# Reshaping a Nanobody Interface, One Swap at a Time

The target is the lysozyme inhibitor LprI-like N-terminal domain-containing protein from Pseudomonadota.

Target sequence: MSPRFLLALTPLLFTTMAHAVDCANANDQGTMNQCAAEQYKAADKELNTLYQQITKRLKDNPDAKKLLVSAQRNWVAFRDAECEFSTSTVSGGSVYPLIYSLCNTNLTKARVETFKRYLTCEEGDMSCPVPEA

Starting nanobody, numbered sequentially from its first residue: QVQLVESGGGLVQAGGSLRLSCAASGSISSALRNGWYRQAPGKQRELVAAIFIFRVLMYADSVKGRFTISRDNAKNTVYLQMNSLKPGDTAVYYCNLIKYKSGPFENYWGQGTQVTVSS

Modelled complex:
């Protein structure tokens, strides 16, 4: 008979996944800011996945890989500068994170579509730098 | 102050298509978000599709690949193209518009249009 108890410590910490923002009911600015940030995060993750797929296809062509690295670096710089310019009229306002995240998402999704085209080029397309898998 | 009028609802067989329209009484080019919501009897209203400033699109998981939101700024009209309709899409569909001006969001709703999908 052992009375020690007590420190039953297994919190059922169901890992509180930080509760995903309910974008279906996002009607206030704070919730919309979070929702837009999550949309951007998802687009950025997809872009990085596609970037890695293209890099793998270029493993035997280090010169082309260098060109991809340079193109992507310059594209990131363009995205940041363009969204800073596009959102300048709301800079300093409480809506700024929302509008900036939406700008980033738009440009990132456009780049995702470019990378998808690179990965699905038709045979003989001279505008496609990425070999077949 | 902005009035929204939905149209294009009706009865359609499963697998069919409908196109909803939402005509706004004023310019929608400055809208922060245009959206379509739906509410089935006894259920909470849910977001179906939204188009934000910079044309960022969002869809409920249950409609991805089947529904497409778009807008025509010249006509002040937002559309929802609904393809491959299922009985579970039966609901009243509402148009929504959120405007931002240097204060609280202005949130406008239409009266709704019934969509009924029969098997």
């Amino acid at each position: 008979m052992s009375p020690r108890f007590l420190l039953a410590l297994t919190p059922l910490l169901f890992t509180t996944m930080a509760h995903a923002v309910d974008c279906a009911n996002a009607n206030d600015q704070g919730t919309m800011n979070q929702c837009a940030a999550e949309q951007y995060k998802a687009a950025d993750k997809e872009l990085n996945t596609l970037y890695q797929q293209i890099t793998k296809r270029l493993k035997d062509n280090p010169d082309a890989k260098k060109l991809l690295v340079s193109a992507q670096r310059n594209w990131v710089a363009f995205r940041d500068a363009e969204c800073e310019f596009s959102t300048s009229t709301v800079s300093g306002g409480s809506v700024y994170p929302l509008i900036y995240s939406l700008c980033n998402t738009n440009l990132t999704k456009a780049r995702v579509e470019t990378f998808k085209r690179y990965l699905t080029c038709e045979e003989g397309d001279m505008s496609c730098p990425v070999p077949e898998a | 102050q902005v009035q929204l009028v939905e149209s294009g609802g009706g009865l359609v067989q499963a697998g069919g298509s409908l196109r909803l329209s939402c005509a706004a009484s004023g310019s929608i080019s400055s809208a922060l978000r245009n959206g379509w919501y739906r509410q089935a009897p006894g259920k909470q209203r849910e977001l179906v599709a939204a188009i934000f400033i910079f044309r960022v699109l969002m869809y409920a998981d249950s409609v991805k690949g089947r529904f497409t939101i778009s807008r025509d700024n010249a006509k002040n009209t937002v559309y929802l193209q609904m393809n491959s309709l299922k009985p579970g899409d039966t609901a009243v569909y509402y148009c929504n518009l959120i405007k931002y001006k240097s204060g609280p969001f202005e949130n406008y709703w239409g009266q709704g249009t019934q969509v009924t999908v029969s098997s």

Every structure and every binding outcome described here is a computer prediction, and none has been measured.

## Step 1: Leu57Val and Met58Phe

Both swaps sit in the binder's CDR2. Leu57 only grazes Gln39 and Lys109 of the target, while Met58 rests against the target's Cys23. The pair leaves predicted affinity about where it was, so the starting design remains the best design so far. Val57 keeps the same faint contacts. Phe58 gives up Cys23 for a light touch on Gln39, which suggests that this edge of the interface contributes little.

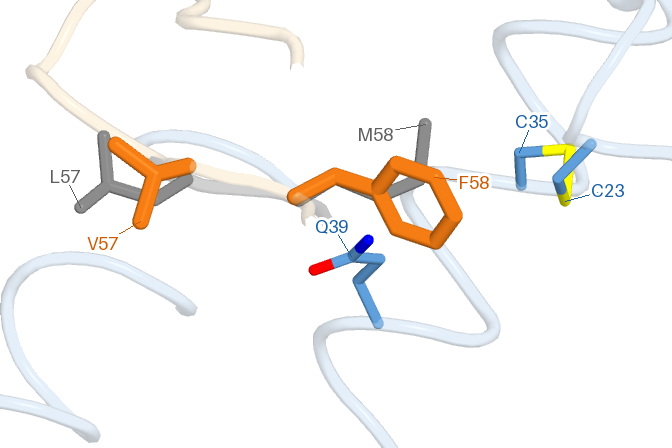
Leu57Val and Met58Phe near target residues Cys23 and Gln39, with the old side chains in gray, the new ones in orange and the target's residues in blue. The close-ups each come from a single predicted structure, whose polar contacts are dashed; the text goes by what most predictions agree on, which may be fewer bonds.

## Step 2: Tyr100Trp

Tyr100, in CDR3, lies against the target's Val95. Replacing it with tryptophan brings no real change in the prediction, and the swap is not carried forward. Trp100 covers Val95 much as tyrosine did, and the binder's Leu32 gains a contact with target Met32. One large aromatic ring seems able to stand in for another here.

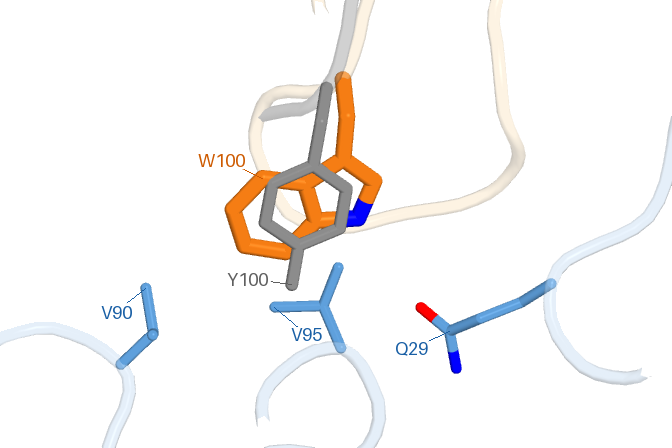
Tyr100Trp beside target residues Gln29 and Val95.

## Step 3: Ile53Trp and Phe54Leu

These CDR2 neighbors both meet the target's helices. Ile53 touches Leu102, and Phe54 reaches Ser86, Thr87, Ile99, Leu102, Cys103 and Asn106. With both swapped, predicted affinity decreases sharply, and the best design so far stands. The model no longer places the binder reliably, so there are no new contacts to interpret. Leucine is smaller than phenylalanine and may fill the site less well, but the two swaps cannot be separated here.

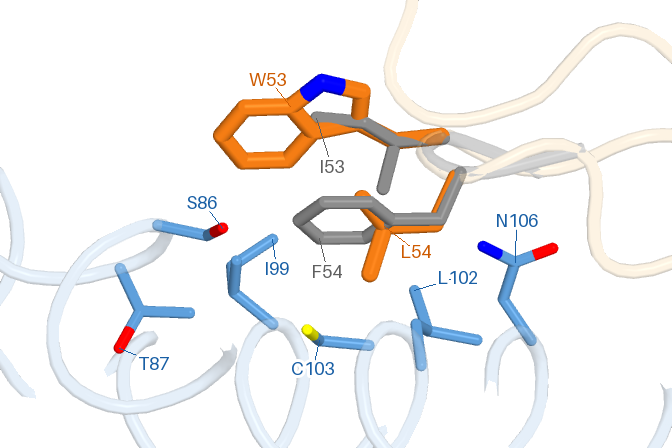
Ile53Trp and Phe54Leu, with the variant laid onto the earlier design's pose, near target residues Ile99, Leu102 and Asn106.

## Step 4: Phe54Thr

Phe54 is now changed alone, from the same starting point and the same broad set of helix contacts. The variant comes out far behind in the prediction and is dropped. Again the binding pose is too uncertain to read. Threonine is small and partly polar, so it probably cannot replace the greasy surface that the phenylalanine ring offers.

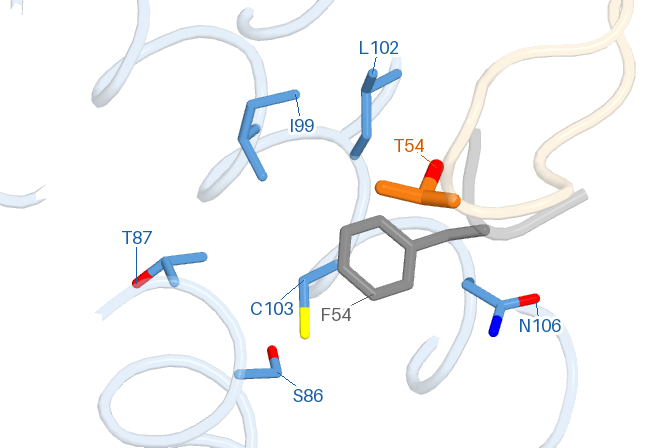
Phe54Thr at the site lined by target residues Ile99, Leu102, Cys103 and Asn106.

## Step 5: Ile98Tyr

Ile98, in CDR3, leans on the target's Met32. With tyrosine in its place, predicted affinity decreases, and isoleucine stays. Tyr98 does make new contacts: its side chain hydrogen-bonds to the backbone of target Asn27 and touches both Asn27 and Met32. Meanwhile, the binder's Met58 loses Cys23 and its Phe105 loses Met32. The bulkier ring may disturb its neighbors enough to outweigh what it gains.

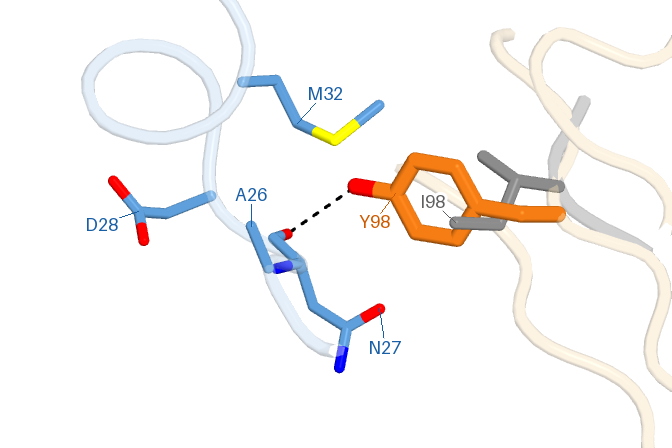
Ile98Tyr near target residues Asn27 and Met32.

## Step 6: Arg33Trp

Arg33, in CDR1, uses its side chain to hydrogen-bond with the backbone of target Ala26 and with Asn27. Tryptophan there puts the design far behind in the prediction, so arginine is kept. No dependable pose emerges for the variant. Tryptophan is bulky and lacks arginine's positive charge, which makes it a poor likely substitute beside this polar loop.

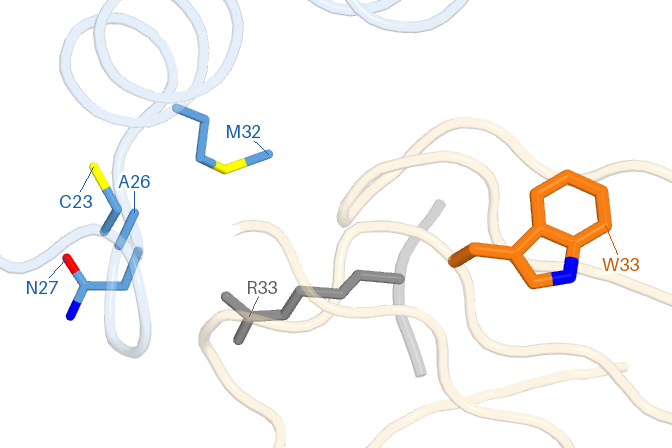
Arg33Trp facing the target loop residues Ala26 and Asn27.

## Step 7: Phe52Trp and Phe54Gly

Two CDR2 aromatics change together: Phe52, which touches target Leu102, and Phe54, with its wide helix contacts. The result is a steep drop in predicted affinity, and neither swap is kept. The pose is unreliable once more. Glycine has no side chain to fill the space left by phenylalanine, a plausible cause, though this pair alone cannot show which swap does the harm.

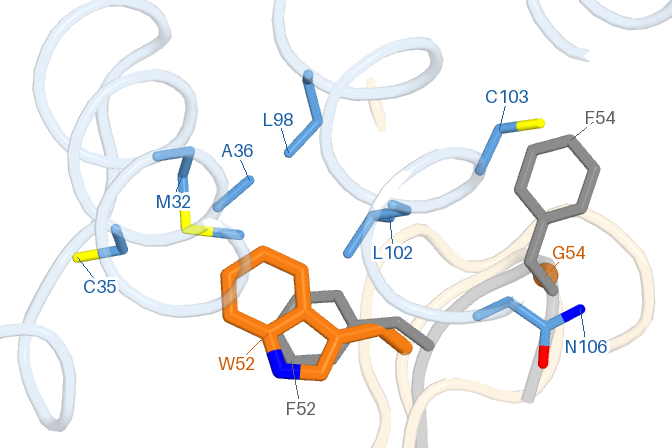
Phe52Trp and Phe54Gly near target residues Met32, Leu102 and Asn106.

## Step 8: Val56Ala and Tyr100His

Val56, in CDR2, nestles against the target's Leu102, Thr105 and Asn106, while Tyr100 covers Val95. Changing both sends the design far behind in the prediction, and the best design so far is again unchanged. The model gives no trustworthy contacts for the pair. Each new side chain is smaller than the old one, so lost packing is a reasonable guess, but the blame cannot be divided.

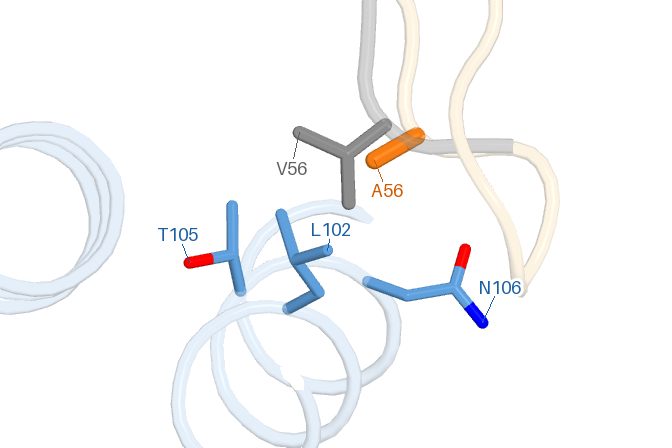
Val56Ala, one of this step's two swaps, near target residues Leu102, Thr105 and Asn106.

## Step 9: Phe52Trp

Here the Phe52 swap returns by itself, with Phe54 left intact. Phe52 starts with a single contact, target Leu102. Predicted affinity increases, and Trp52 is carried forward in the new best design so far. The larger ring system reaches Met32 as well as Leu102, which probably explains the gain. It also makes Phe54Gly the likelier source of the loss in step 7.

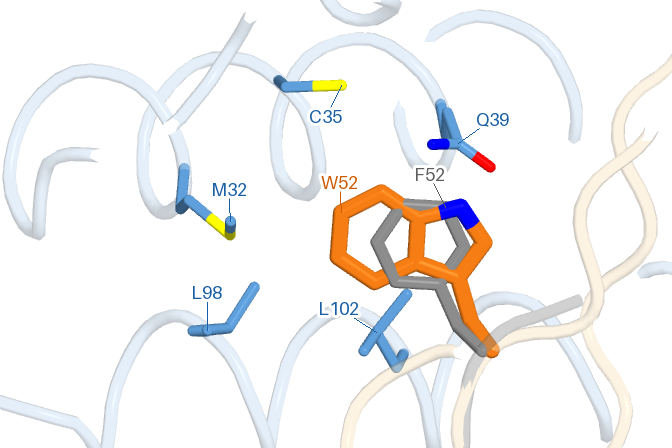
Phe52Trp between target residues Met32 and Leu102.

## Step 10: Tyr100Ser

Tyr100 still lies against target Val95 in the updated design. Serine in its place comes out behind in the prediction, and tyrosine stays. What remains is a slight brush with Val95. Serine is small and polar, so it likely offers too little surface to a greasy valine.

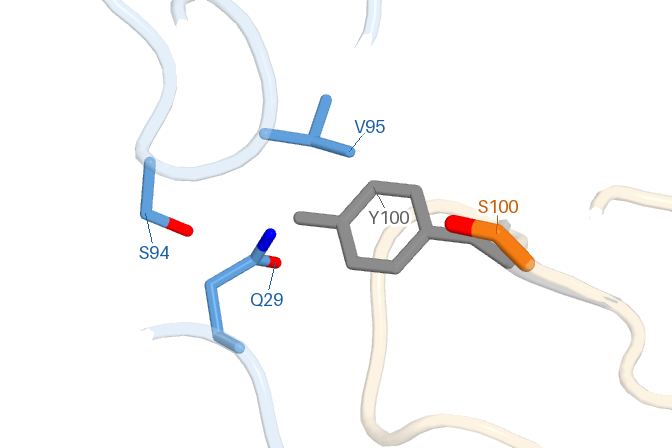
Tyr100Ser beside target residue Val95.

## Step 11: Ile98Leu

Ile98 again rests on the target's Met32, and leucine is a close relative of the same size. The prediction barely moves, and the swap is not adopted. Leu98 keeps the Met32 contact. Around it, the binder's Arg33 trades a hydrogen bond to the backbone of Cys23 for bonds to the backbone of Ala26 and to Asn27, and Trp52 adds Leu98 of the target. These shifts bring no clear net benefit.

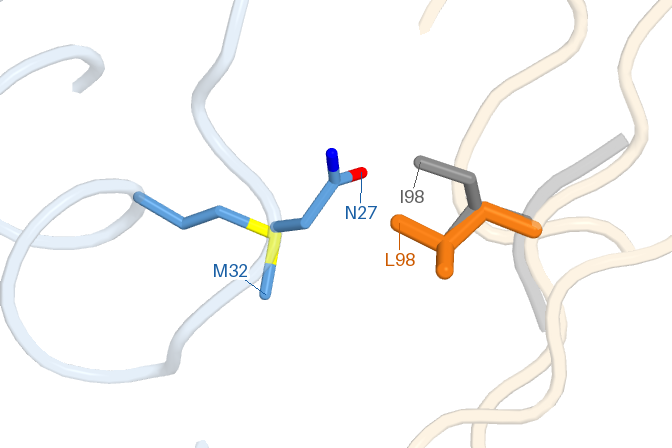
Ile98Leu near target residues Asn27 and Met32.

## Step 12: Leu32Ile and Tyr100Trp

Leu32, in CDR1, touches the target's Leu98, and Tyr100 covers Val95. Together the swaps increase predicted affinity, and both are carried forward. Ile32 keeps its contact, while Trp100 stays on Val95 and adds a hydrogen bond to Gln29. Elsewhere, the binder's Trp52 and Phe105 both gain target Leu98, Tyr37 gains Ala24, and Met58 loses Cys23. Tyr100Trp made no difference alone in step 2, before Trp52 was present, so the credit belongs to the combination.

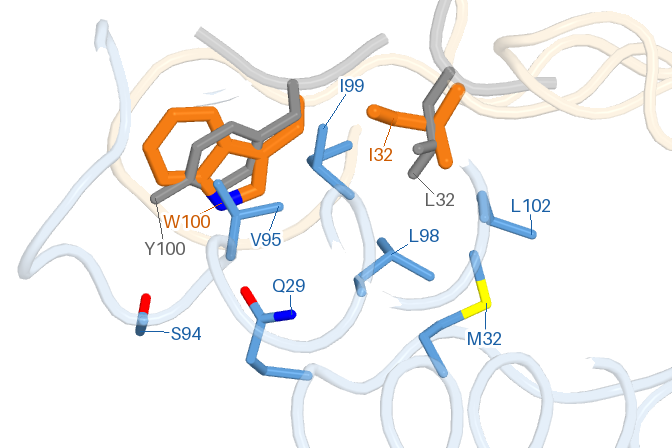
Leu32Ile and Tyr100Trp near target residues Gln29, Val95 and Leu98.

## Step 13: Ile98Lys

Ile98 still offers only a greasy contact with target Met32. Lysine at this position comes out ahead in the prediction and joins the best design so far. Its side chain keeps Met32 and also hydrogen-bonds to the backbone of Ala26 and to Asn27. The backbone of the binder's neighboring Phe105 gains hydrogen bonds to Asn27 too. A long, charged side chain probably suits this spot because it can serve both the methionine and the polar loop.

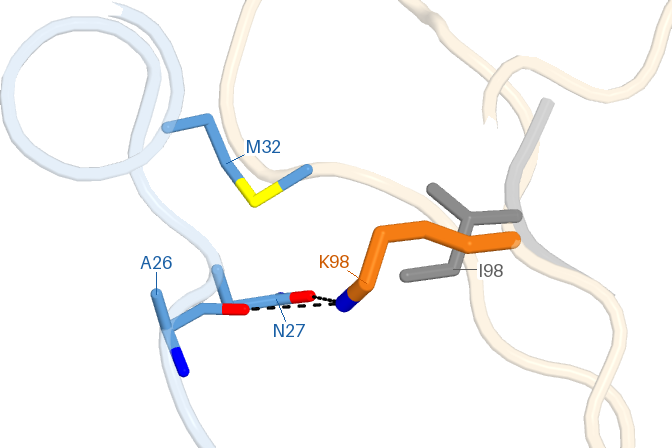
Ile98Lys reaching target residues Ala26, Asn27 and Met32.

## Step 14: Phe105Gln

Phe105, in CDR3, touches Asn27, Asp28, Gln29, Met32 and Leu98 of the target, and its backbone hydrogen-bonds to Asn27. Glutamine causes a sharp decrease in predicted affinity, so phenylalanine stays. Gln105 gains a side-chain hydrogen bond to Gln29 but loses the rest, and the binder's Ile32 comes away from Leu98. One polar bond likely cannot repay the loss of so much aromatic surface.

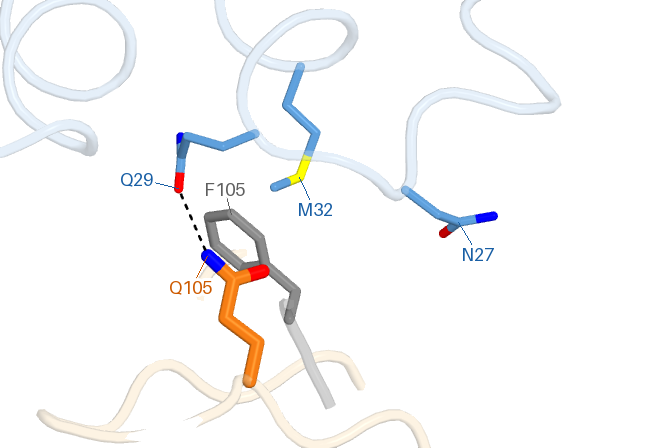
Phe105Gln near target residues Asn27, Gln29 and Met32, with the old binder laid onto the new pose.

## Step 15: Pro104Glu

Pro104, in CDR3, makes only a marginal contact with target Asn27. Glutamate leaves the prediction essentially level, and proline is retained. Glu104 has no lasting contact with the target, and one backbone-to-backbone hydrogen bond between Phe105 and Asn27 disappears, while Val56 gains Gln39. The side chain here appears to matter little.

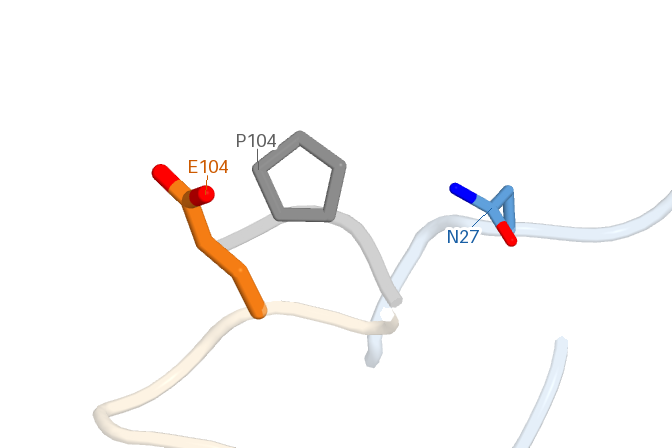
Pro104Glu near target residue Asn27.

## Step 16: Val56Gln

Val56 still sits against Leu102, Thr105 and Asn106 of the target. Glutamine puts the design far behind in the prediction, and valine is kept. Gln56 hydrogen-bonds to the backbone of Leu102 and still touches Leu102 and Thr105, but Asn106 is lost, and the binder's Ile53 loses Ile99 and Leu102. A longer, polar side chain probably fits poorly in this mostly greasy patch.

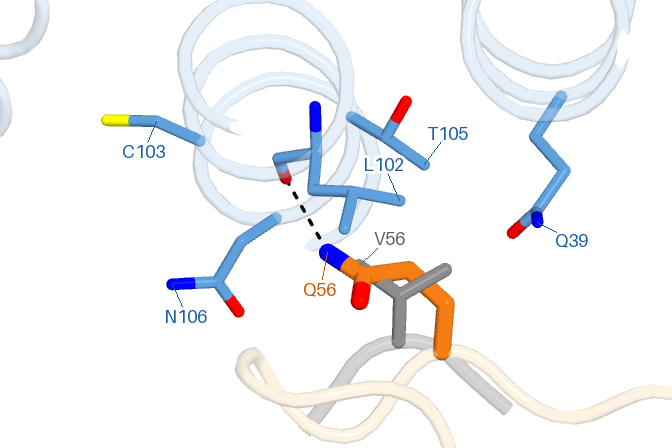
Val56Gln near target residues Leu102, Thr105 and Asn106.

## Step 17: Pro104Gln

The last swap revisits Pro104 and its marginal touch on Asn27, this time with an uncharged polar side chain. Predicted affinity is again about the same, and the swap is not taken up. Gln104 finds no steady partner, and the same Phe105 backbone bond to Asn27 is lost. Charged or neutral, the replacement changes little.

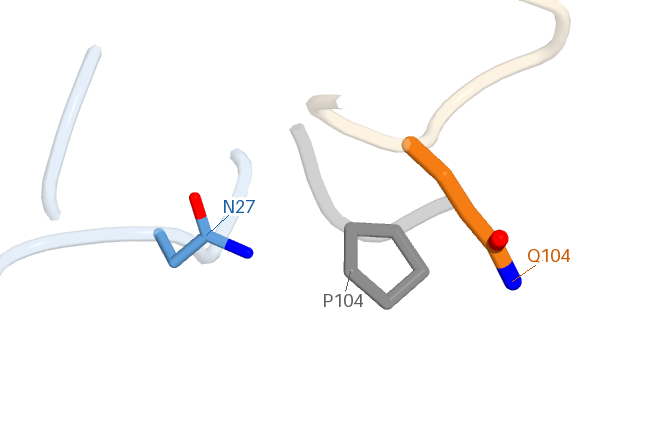
Pro104Gln near target residue Asn27.

## The final design

The best design overall is the one reached in step 13, carrying Leu32Ile, Phe52Trp, Ile98Lys and Tyr100Trp. Its predicted affinity is far above that of the starting nanobody.

Final sequence: QVQLVESGGGLVQAGGSLRLSCAASGSISSAIRNGWYRQAPGKQRELVAAIWIFRVLMYADSVKGRFTISRDNAKNTVYLQMNSLKPGDTAVYYCNLKKWKSGPFENYWGQGTQVTVSS

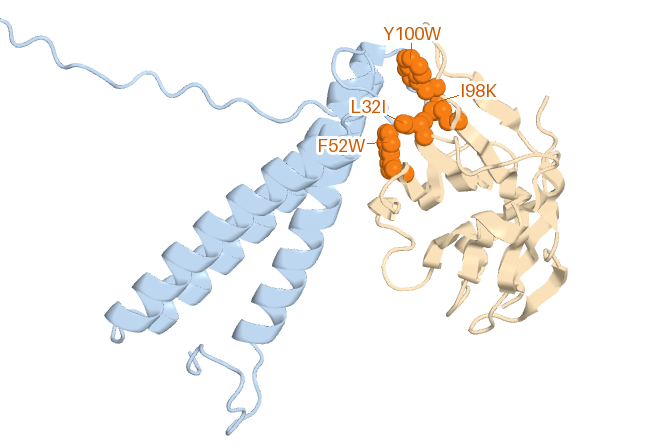
The whole final complex, with the target in pale blue, the binder in pale orange and the side chains that differ from the start as orange spheres.

## What this target wants from a binder

The predictions favor a broad greasy face against the target's helices, joined to a polar grip on its Ala26–Asn27 loop. In CDR2, position 54 calls for phenylalanine: threonine alone fails badly, and leucine and glycine fail in pairs. Position 52 benefits from tryptophan's reach across Met32 and Leu102. Position 56 favors compact, greasy valine over glutamine; alanine is doubtful, having been tried only alongside another swap.

In CDR3, Phe105 should stay aromatic, since glutamine costs a great deal. Position 100 suits a large aromatic, with tryptophan at its best in the later combination, while serine is too slight. Position 98 prefers lysine, tolerates leucine in place of isoleucine, and does worse with tyrosine. In CDR1, Arg33 is better kept than exchanged for tryptophan, whereas isoleucine at position 32 is acceptable but unproven alone.

Position 104 has room for change. The main thing to avoid is trading greasy contact with the helices for a single new hydrogen bond.